# Designing a minibinder around a phenylalanine in a viral protein

A phenylalanine sits in a short loop between helices of the target, a nucleotide modification associated domain-containing protein from a prokaryotic dsDNA virus. Hydrophobic side chains lie to one side of it and polar ones to the other.

Target sequence: MKHDHMIELMSDIMTEIMDTHRKGQKEYAMDEDNVFANFERIAEQTGFDKKMILWIYFMKHVDGIASYLRGHQSQREDVRGRLTDAMVYLSILWGMIDSEDMKYPNKSKYYYNRLKGETSNGIRETR

Starting binder, 63 residues: VKEELISILEEVIEASKDDKESKSYKLGSLMYKAANFVDDEEKLKKSKEKIEEFLRGEIDVNI

Predicted complex (target, then binder):
């Protein structure tokens, strides 16, 4: 696959992530603008942090992806459905981190630079 | 505290394994996975209190 083709594919993947998240929000958050509501409820009930709760749900999709890579074919769904769900959970985790950084914007160099409209070189260039 | 919490959660899971739709099984399984990742003793103490309150019938969960 050529680089330009992969860039175009990434655009399509971003659209799929947004659509999947919107559908999930409509089904589970009827009166709520709070994207974290389910994770916060379970966090309160268990005493664990909401990011840890999200991680446990995310790992279910990782297990499905690992099964695909071992050569097991799912009869129920295409593996890209699990890839999409995993990326949605990672996007929500990013939102949780941002939400906490909003409380103390000077404590996160990444968040502070993004607020000022500066390039986030540390993330892209230190990979 | 972590070892104590994991022991409680293992017992909860074993006692409820025949009904995986039960609140006990769902709560025990979720907390068992989370407890194995957490090293923060204060968080582990809070979580131990929560599962103990549940087992005493003092709280309900929506999981």
């Amino acid at each position: 696959m050529k680089h330009d083709h992969m860039i175009e594919l990434m655009s399509d993947i971003m659209t799929e992530i947004m659509d999947t998240h919107r559908k999930g929000q409509k089904e589970y958050a009827m009166d709520e603008d709070n994207v974290f509501a389910n994770f916060e409820r379970i966090a309160e009930q268990t005493g664990f942090d909401k990011k840890m709760i999200l991680w446990i749900y995310f790992m279910k999709h990782v297990d499905g992806i690992a099964s695909y890579l071992r050569g097991h074919q799912s009869q129920r769904e295409d593996v890209r459905g699990r890839l999409t769900d995993a990326m949605v959970y990672l996007s929500i985790l990013w939102g949780m981190i941002d939400s906490e950084d909003m409380k103390y914007p000077n404590k996160s160099k990444y968040y502070y630079n993004r607020l000022k409209g500066e390039t986030s070189n540390g993330i892209r260039e230190t990979r | 505290v972590k070892e104590e919490l994991i022991s409680i959660l293992e017992e909860v899971i074993e006692a409820s394994k025949d009904d995986k739709e039960s609140k006990s099984y769902k709560l025990g399984s979720l907390m068992y996975k989370a407890a194995n990742f957490v090293d923060d003793e204060e968080k582990l103490k809070k979580s131990k209190e929560k599962i103990e309150e549940f087992l005493r019938g003092e709280i309900d969960v929506n999981i």

The binder's second and third helices met the target around that residue, Phe48, while its C-terminal tail lay beside the target's Arg41 and Gln45. All structures and changes in binding were computer predictions, with nothing measured at the bench. Each design was made from the best so far, called the baseline, and compared with it. Mutated residues always belong to the binder.

## 1. Alanine in place of Glu42

Glu42, in the third helix, had no lasting contact with the target. Predicted binding was essentially unchanged, and the starting design remained the baseline. Alanine made no contact either, although the binder's Ala34 now reached the target's Ile56. The glutamate's charge seemed to contribute little.

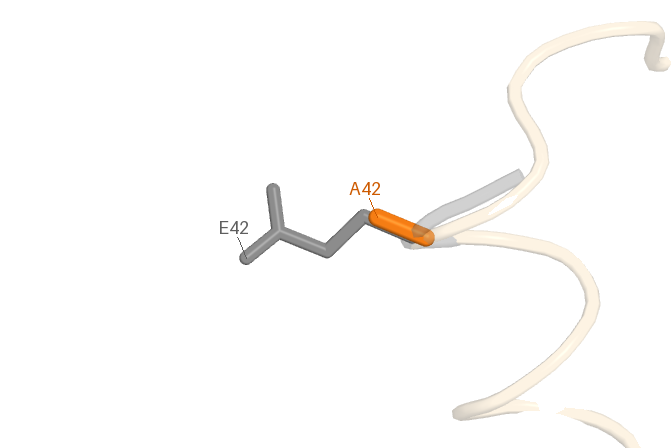
Alanine in place of Glu42, with the old side chain gray and the new one orange; target residues, blue in these close-ups, are too distant to appear. In every panel, a dashed line is a polar contact in that particular model; the text counts only contacts that most of the models share.

## 2. Isoleucine in place of Ala35

Ala35, in the second helix, only grazed the target's Phe48. With isoleucine, predicted binding was weaker, and the mutation was dropped. The larger side chain came no more firmly against the ring. Added hydrophobic bulk helps when there is a cavity to fill, and this position may have had none.

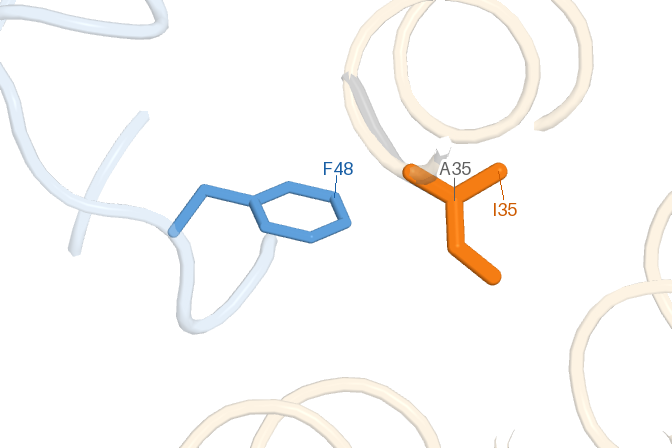
Isoleucine in place of Ala35, beside the target's Phe48.

## 3. Alanine in place of Lys43

Lys43, in the third helix, brushed the target's Gly47 and Asp49. Predicted binding was stronger, and this design became the baseline. Alanine retained only the light touch on Gly47, so no new contact at this position explained the gain. Alanine favors helices, and shedding a long, flexible side chain may also have eased the approach to the target's loop.

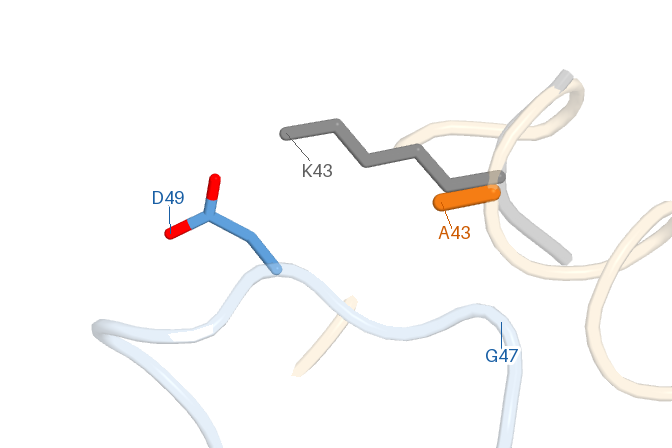
Alanine in place of Lys43, near the target's Gly47 and Asp49.

## 4. Arginine in place of Lys46

Lys46, in the third helix, rested against the target's Gly47. The swap left predicted binding about where it was, so lysine stayed. Arginine preserved the contact and added a hydrogen bond to the Gly47 backbone. An exposed hydrogen bond often gains little because it replaces one with water, which may have happened here.

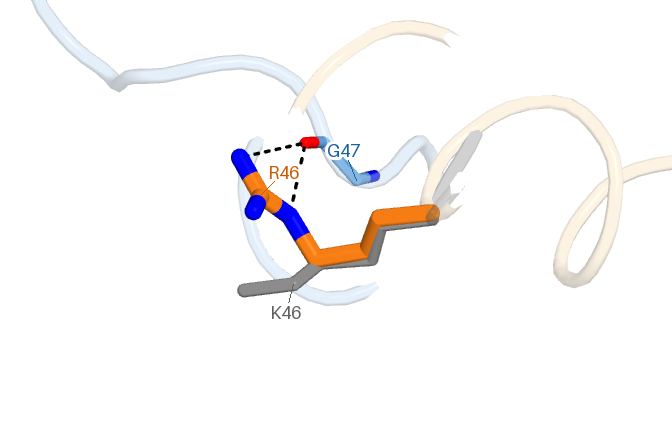
Arginine in place of Lys46, next to the target's Gly47.

## 5. Glycine in place of Met31 and aspartate in place of Ile63

Met31, in the second helix, lay against the target's Thr46 and Phe48, while the terminal Ile63 skimmed its Arg41 and Gln45. Predicted binding was far weaker, and both mutations were discarded. The binder could no longer be placed reliably. Glycine removes a hydrophobic side chain and tends to destabilize helices, making it a plausible cause, but the aspartate's share could not be separated.

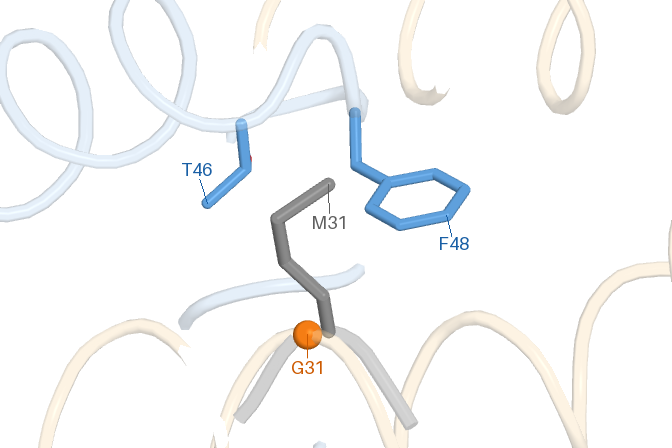
Glycine in place of Met31, with the target's Thr46 and Phe48.

## 6. Valine in place of both Ala35 and Ile63

Both original residues made marginal contacts, Ala35 with the target's Phe48 and Ile63 with its Arg41 and Gln45. The pair gave weaker predicted binding and was not kept.

Val63 settled against the target's Ile42, while Val35 still only grazed Phe48. Elsewhere, the binder's Val38 lost the target's Met52, and its Lys50 lost a hydrogen bond to the backbone of the target's Glu44. Crowding at position 35 would fit design 2, though either valine could have been responsible.

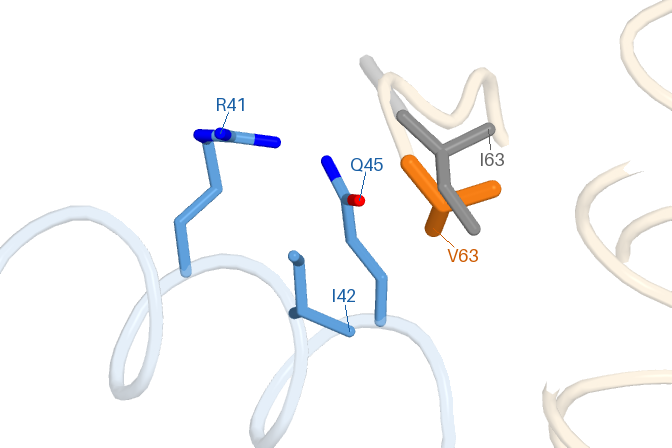
Valine in place of Ile63, near the target's Arg41, Ile42 and Gln45.

## 7. Serine in place of Glu49

Glu49, in the third helix, did not consistently reach the target. No real change in predicted binding followed, and the baseline stood. Serine was equally uninvolved, suggesting that this position lay outside the interface.

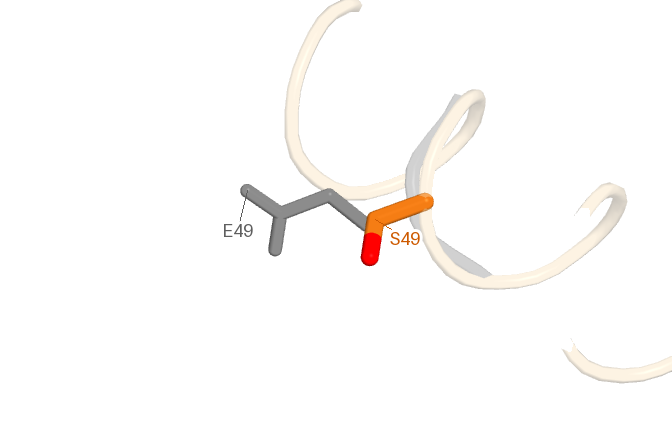
Serine in place of Glu49, with no target residue near enough to draw.

## 8. Histidine in place of Phe37

Phe37, in the second helix, covered a hydrophobic patch formed by the target's Met52, Trp55 and Ile56. Predicted binding held roughly level, and the mutation was not adopted. The smaller, more polar histidine touched only Met52. Evidently the phenyl ring's wider reach was worth less than its appearance suggested.

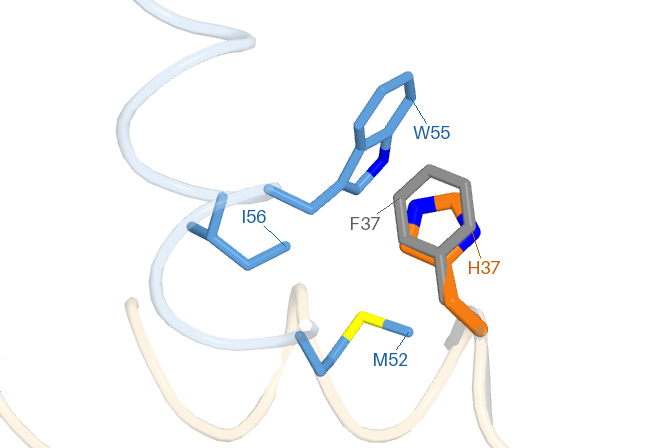
Histidine in place of Phe37, facing the target's Met52, Trp55 and Ile56.

## 9. Methionine in place of Leu30 and glutamate in place of Lys46

Leu30, in the second helix, leaned on the target's Ile56, and Lys46 on its Gly47. Together the mutations made predicted binding weaker, so neither was retained.

Met30 spread across the target's Ile53, Ile56 and Tyr57, and Glu46 still met Gly47. However, the binder's Lys50 lost the salt bridge it made with the target's Glu44 in the baseline. The new negative charge a helical turn away may have competed for Lys50, or methionine may have shifted the fit.

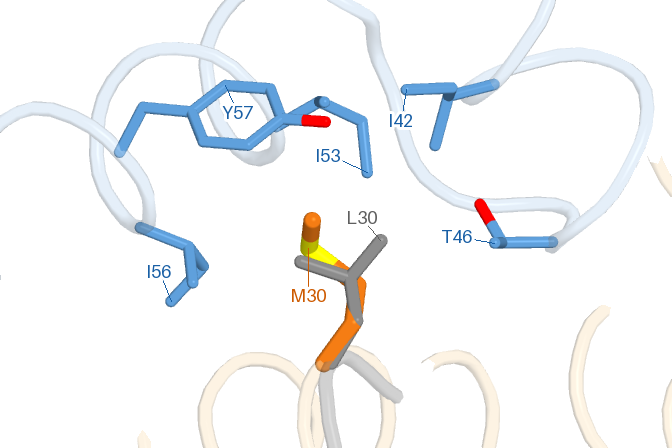
Methionine in place of Leu30, among the target's Ile42, Thr46, Ile53, Ile56 and Tyr57.

## 10. Tyrosine in place of Asn62

Asn62, in the tail, lay along the target's Arg41 and used its own backbone to hydrogen-bond with Arg41 and Gln45. Tyrosine made no appreciable difference to predicted binding and was set aside. It kept the Arg41 interactions but lost the bond to Gln45. A position that bonds through its backbone can often accept quite different side chains.

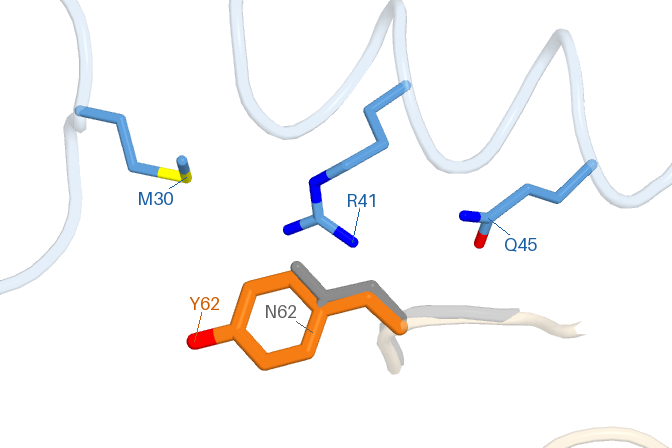
Tyrosine in place of Asn62, with the target's Met30, Arg41 and Gln45.

## 11. Glutamine in place of Ala35

Ala35 sat just within reach of the target's Phe48. This time predicted binding was much weaker, and alanine stayed. No trustworthy arrangement of the complex emerged. Glutamine is polar and unbranched near the backbone, unlike isoleucine and valine, yet all are larger than alanine. Lack of room was the simplest shared explanation.

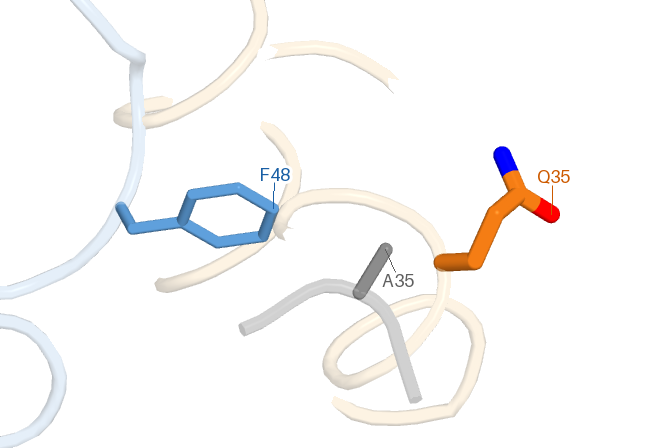
Glutamine in place of Ala35, overlaid on the earlier design's pose beside the target's Phe48.

## 12. Isoleucine in place of Lys33

Lys33, in the second helix, lay against the target's Ile56. The design came out weaker in predicted binding and was rejected. Isoleucine also touched Ile56, so the contacts did not explain the loss. Lysine can offer its hydrocarbon stem to a hydrophobic neighbor while keeping its charge in water, which may have suited this spot better.

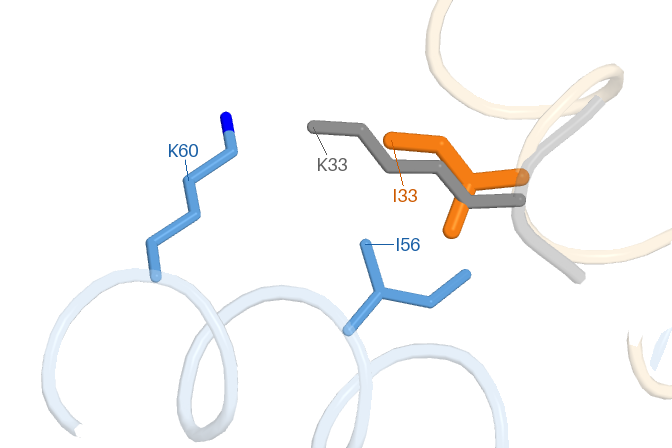
Isoleucine in place of Lys33, near the target's Ile56 and Lys60.

## 13. Tyrosine in place of Met31

Met31 nestled against the target's Thr46 and Phe48. Tyrosine left predicted binding far weaker, and the baseline was unchanged. The binder's placement became too uncertain to read contacts from. Taken with design 5, this suggested a space that flexible methionine fitted well, which a rigid ring would overfill and glycine would leave empty.

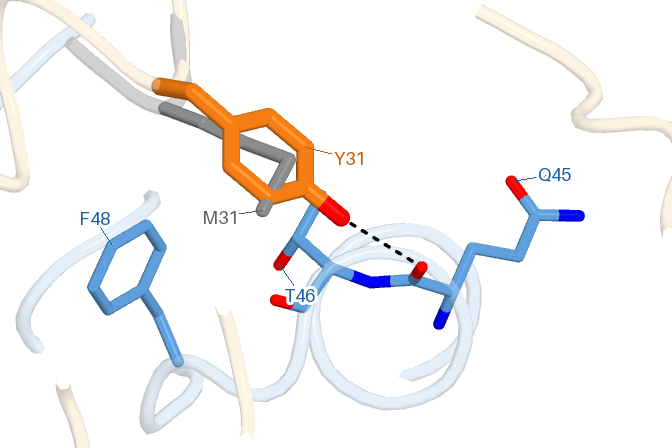
Tyrosine in place of Met31, by the target's Gln45, Thr46 and Phe48.

## 14. Isoleucine in place of Val38 and glycine in place of Ala43

Val38, in the loop after the second helix, touched the target's Phe48 and Met52, while Ala43 brushed its Gly47. Much weaker predicted binding ruled out the pair. The complex had no dependable predicted arrangement. Isoleucine may have crowded the interface, or glycine may have loosened the third helix, but neither was tested alone.

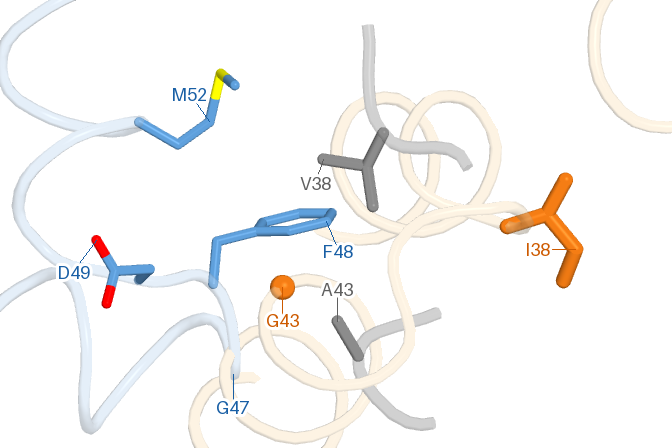
Isoleucine in place of Val38 and glycine in place of Ala43, overlaid on the earlier design's pose near the target's Gly47, Phe48, Asp49 and Met52.

## 15. Asparagine in place of Lys50

Lys50, in the third helix, stretched across the target's Gln45 and Thr46 to Glu44, forming both a salt bridge and a hydrogen bond to that residue's backbone. Predicted binding was weaker with asparagine, so lysine was retained.

Asn50 bonded to the backbones of Glu44 and Gln45 and still touched Thr46, but the salt bridge was gone. Charge probably mattered here, both for Glu44 and because the carbonyls at a helix's C-terminal end favor a positive partner.

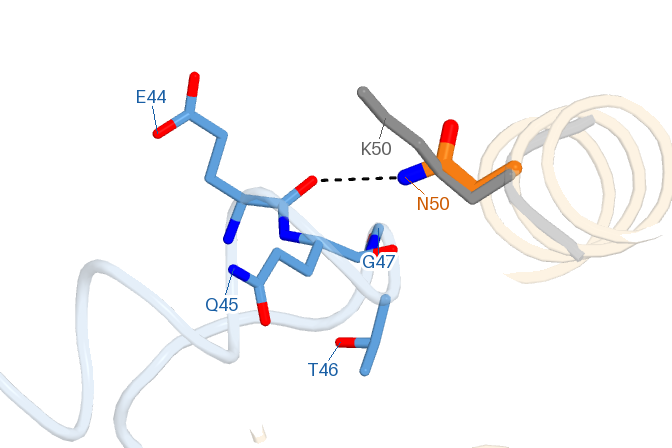
Asparagine in place of Lys50, alongside the target's Glu44, Gln45, Thr46 and Gly47.

## 16. Alanine in place of Ser47

Ser47, in the third helix, touched the target's Phe48 and hydrogen-bonded to the backbone of its Thr46. Alanine gave stronger predicted binding and was carried into a new baseline. It gave up the hydrogen bond but stayed against Phe48. A methyl group probably suited the ring and the helix better, and the hydroxyl's bond may not have repaid the cost of leaving water.

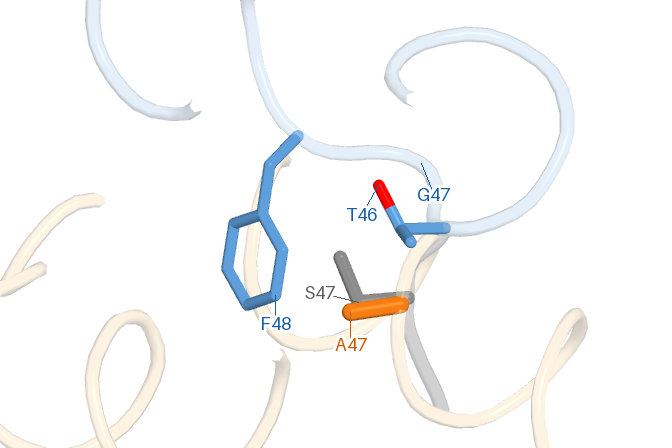
Alanine in place of Ser47, with the target's Thr46, Gly47 and Phe48.

## 17. Leucine in place of Phe37 and serine in place of Val38

In this baseline, Phe37 contacted the target's Met52 and Trp55, and Val38 its Phe48 and Met52. Predicted binding was stronger, and both mutations entered the baseline.

Leu37 kept only Met52, and Ser38 just skimmed valine's former partners. Meanwhile, the binder's Ala34 gained contact with Met52, and its Leu44 with Phe48. The smaller side chains may have let the helices seat more closely, although the credit could not be divided between them.

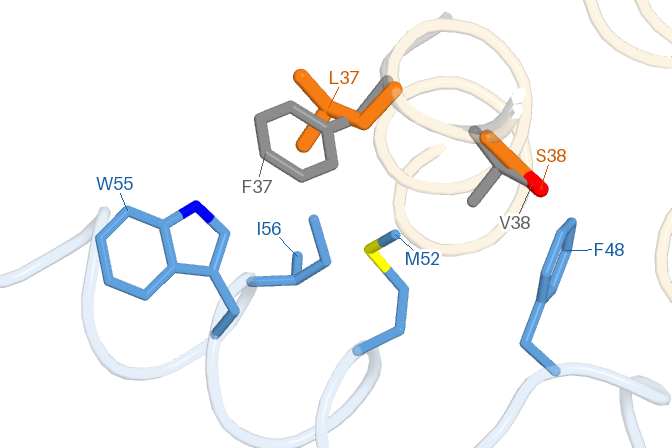
Leucine in place of Phe37 and serine in place of Val38, near the target's Phe48, Met52, Trp55 and Ile56.

## 18. Glutamate in place of Ile59

Ile59, in the tail, made only glancing contact with the target's Gln45. Predicted binding stayed about the same, and the mutation was left out. Glutamate had no persistent target partner, so the lost contact seemed dispensable.

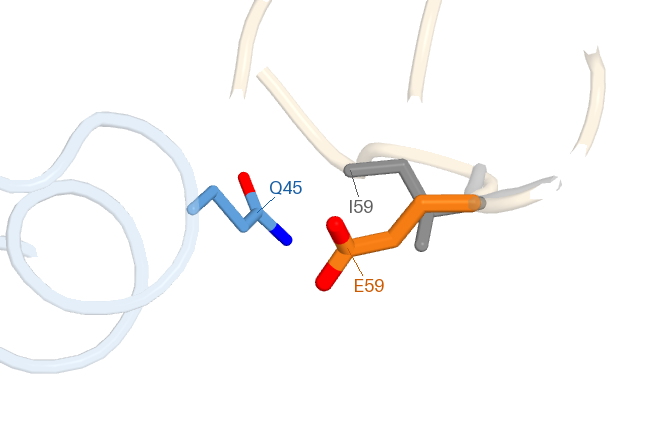
Glutamate in place of Ile59, near the target's Gln45.

## The final design and what the target wants

Design 17 was the best overall, carrying leucine in place of Phe37, serine in place of Val38, and alanine in place of both Lys43 and Ser47. Its predicted binding was far stronger than the starting design's, and its interface was modelled with confidence.

Final sequence: VKEELISILEEVIEASKDDKESKSYKLGSLMYKAANLSDDEEALKKAKEKIEEFLRGEIDVNI

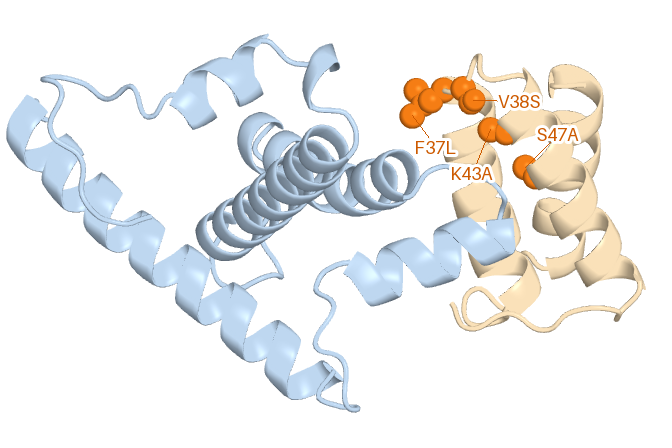
The final complex, with the target pale blue, the binder pale orange and the side chains that differ from the start shown as orange spheres.

The predictions favored a close, nonpolar fit around the target's Phe48, supplied by the binder's Met31, Ala34, Leu44 and Ala47. They preferred methionine at position 31, alanine at 35, 43 and 47, and leucine paired with serine at 37 and 38. Beside this core, the binder's Leu37 met the target's Met52, Leu30 met Ile42 and Tyr57, and Lys33 met Ile56.

On the polar side, the predictions favored a long, positive side chain at binder position 50 to reach the target's Glu44. Lysine or arginine served at 46, and the tail's backbone bonded to the target's Arg41 and Gln45. Binder positions 42, 49, 59 and 62 tolerated the substitutions tried.

The mutations to avoid, on these predictions, were added bulk at position 35, tyrosine at 31, isoleucine at 33 and loss of the charge at 50. Helical glycines and glutamate at 46 were suspect too, though tested only in pairs. Overall, a snug fit around Phe48 appeared to matter more than larger side chains or extra hydrogen bonds.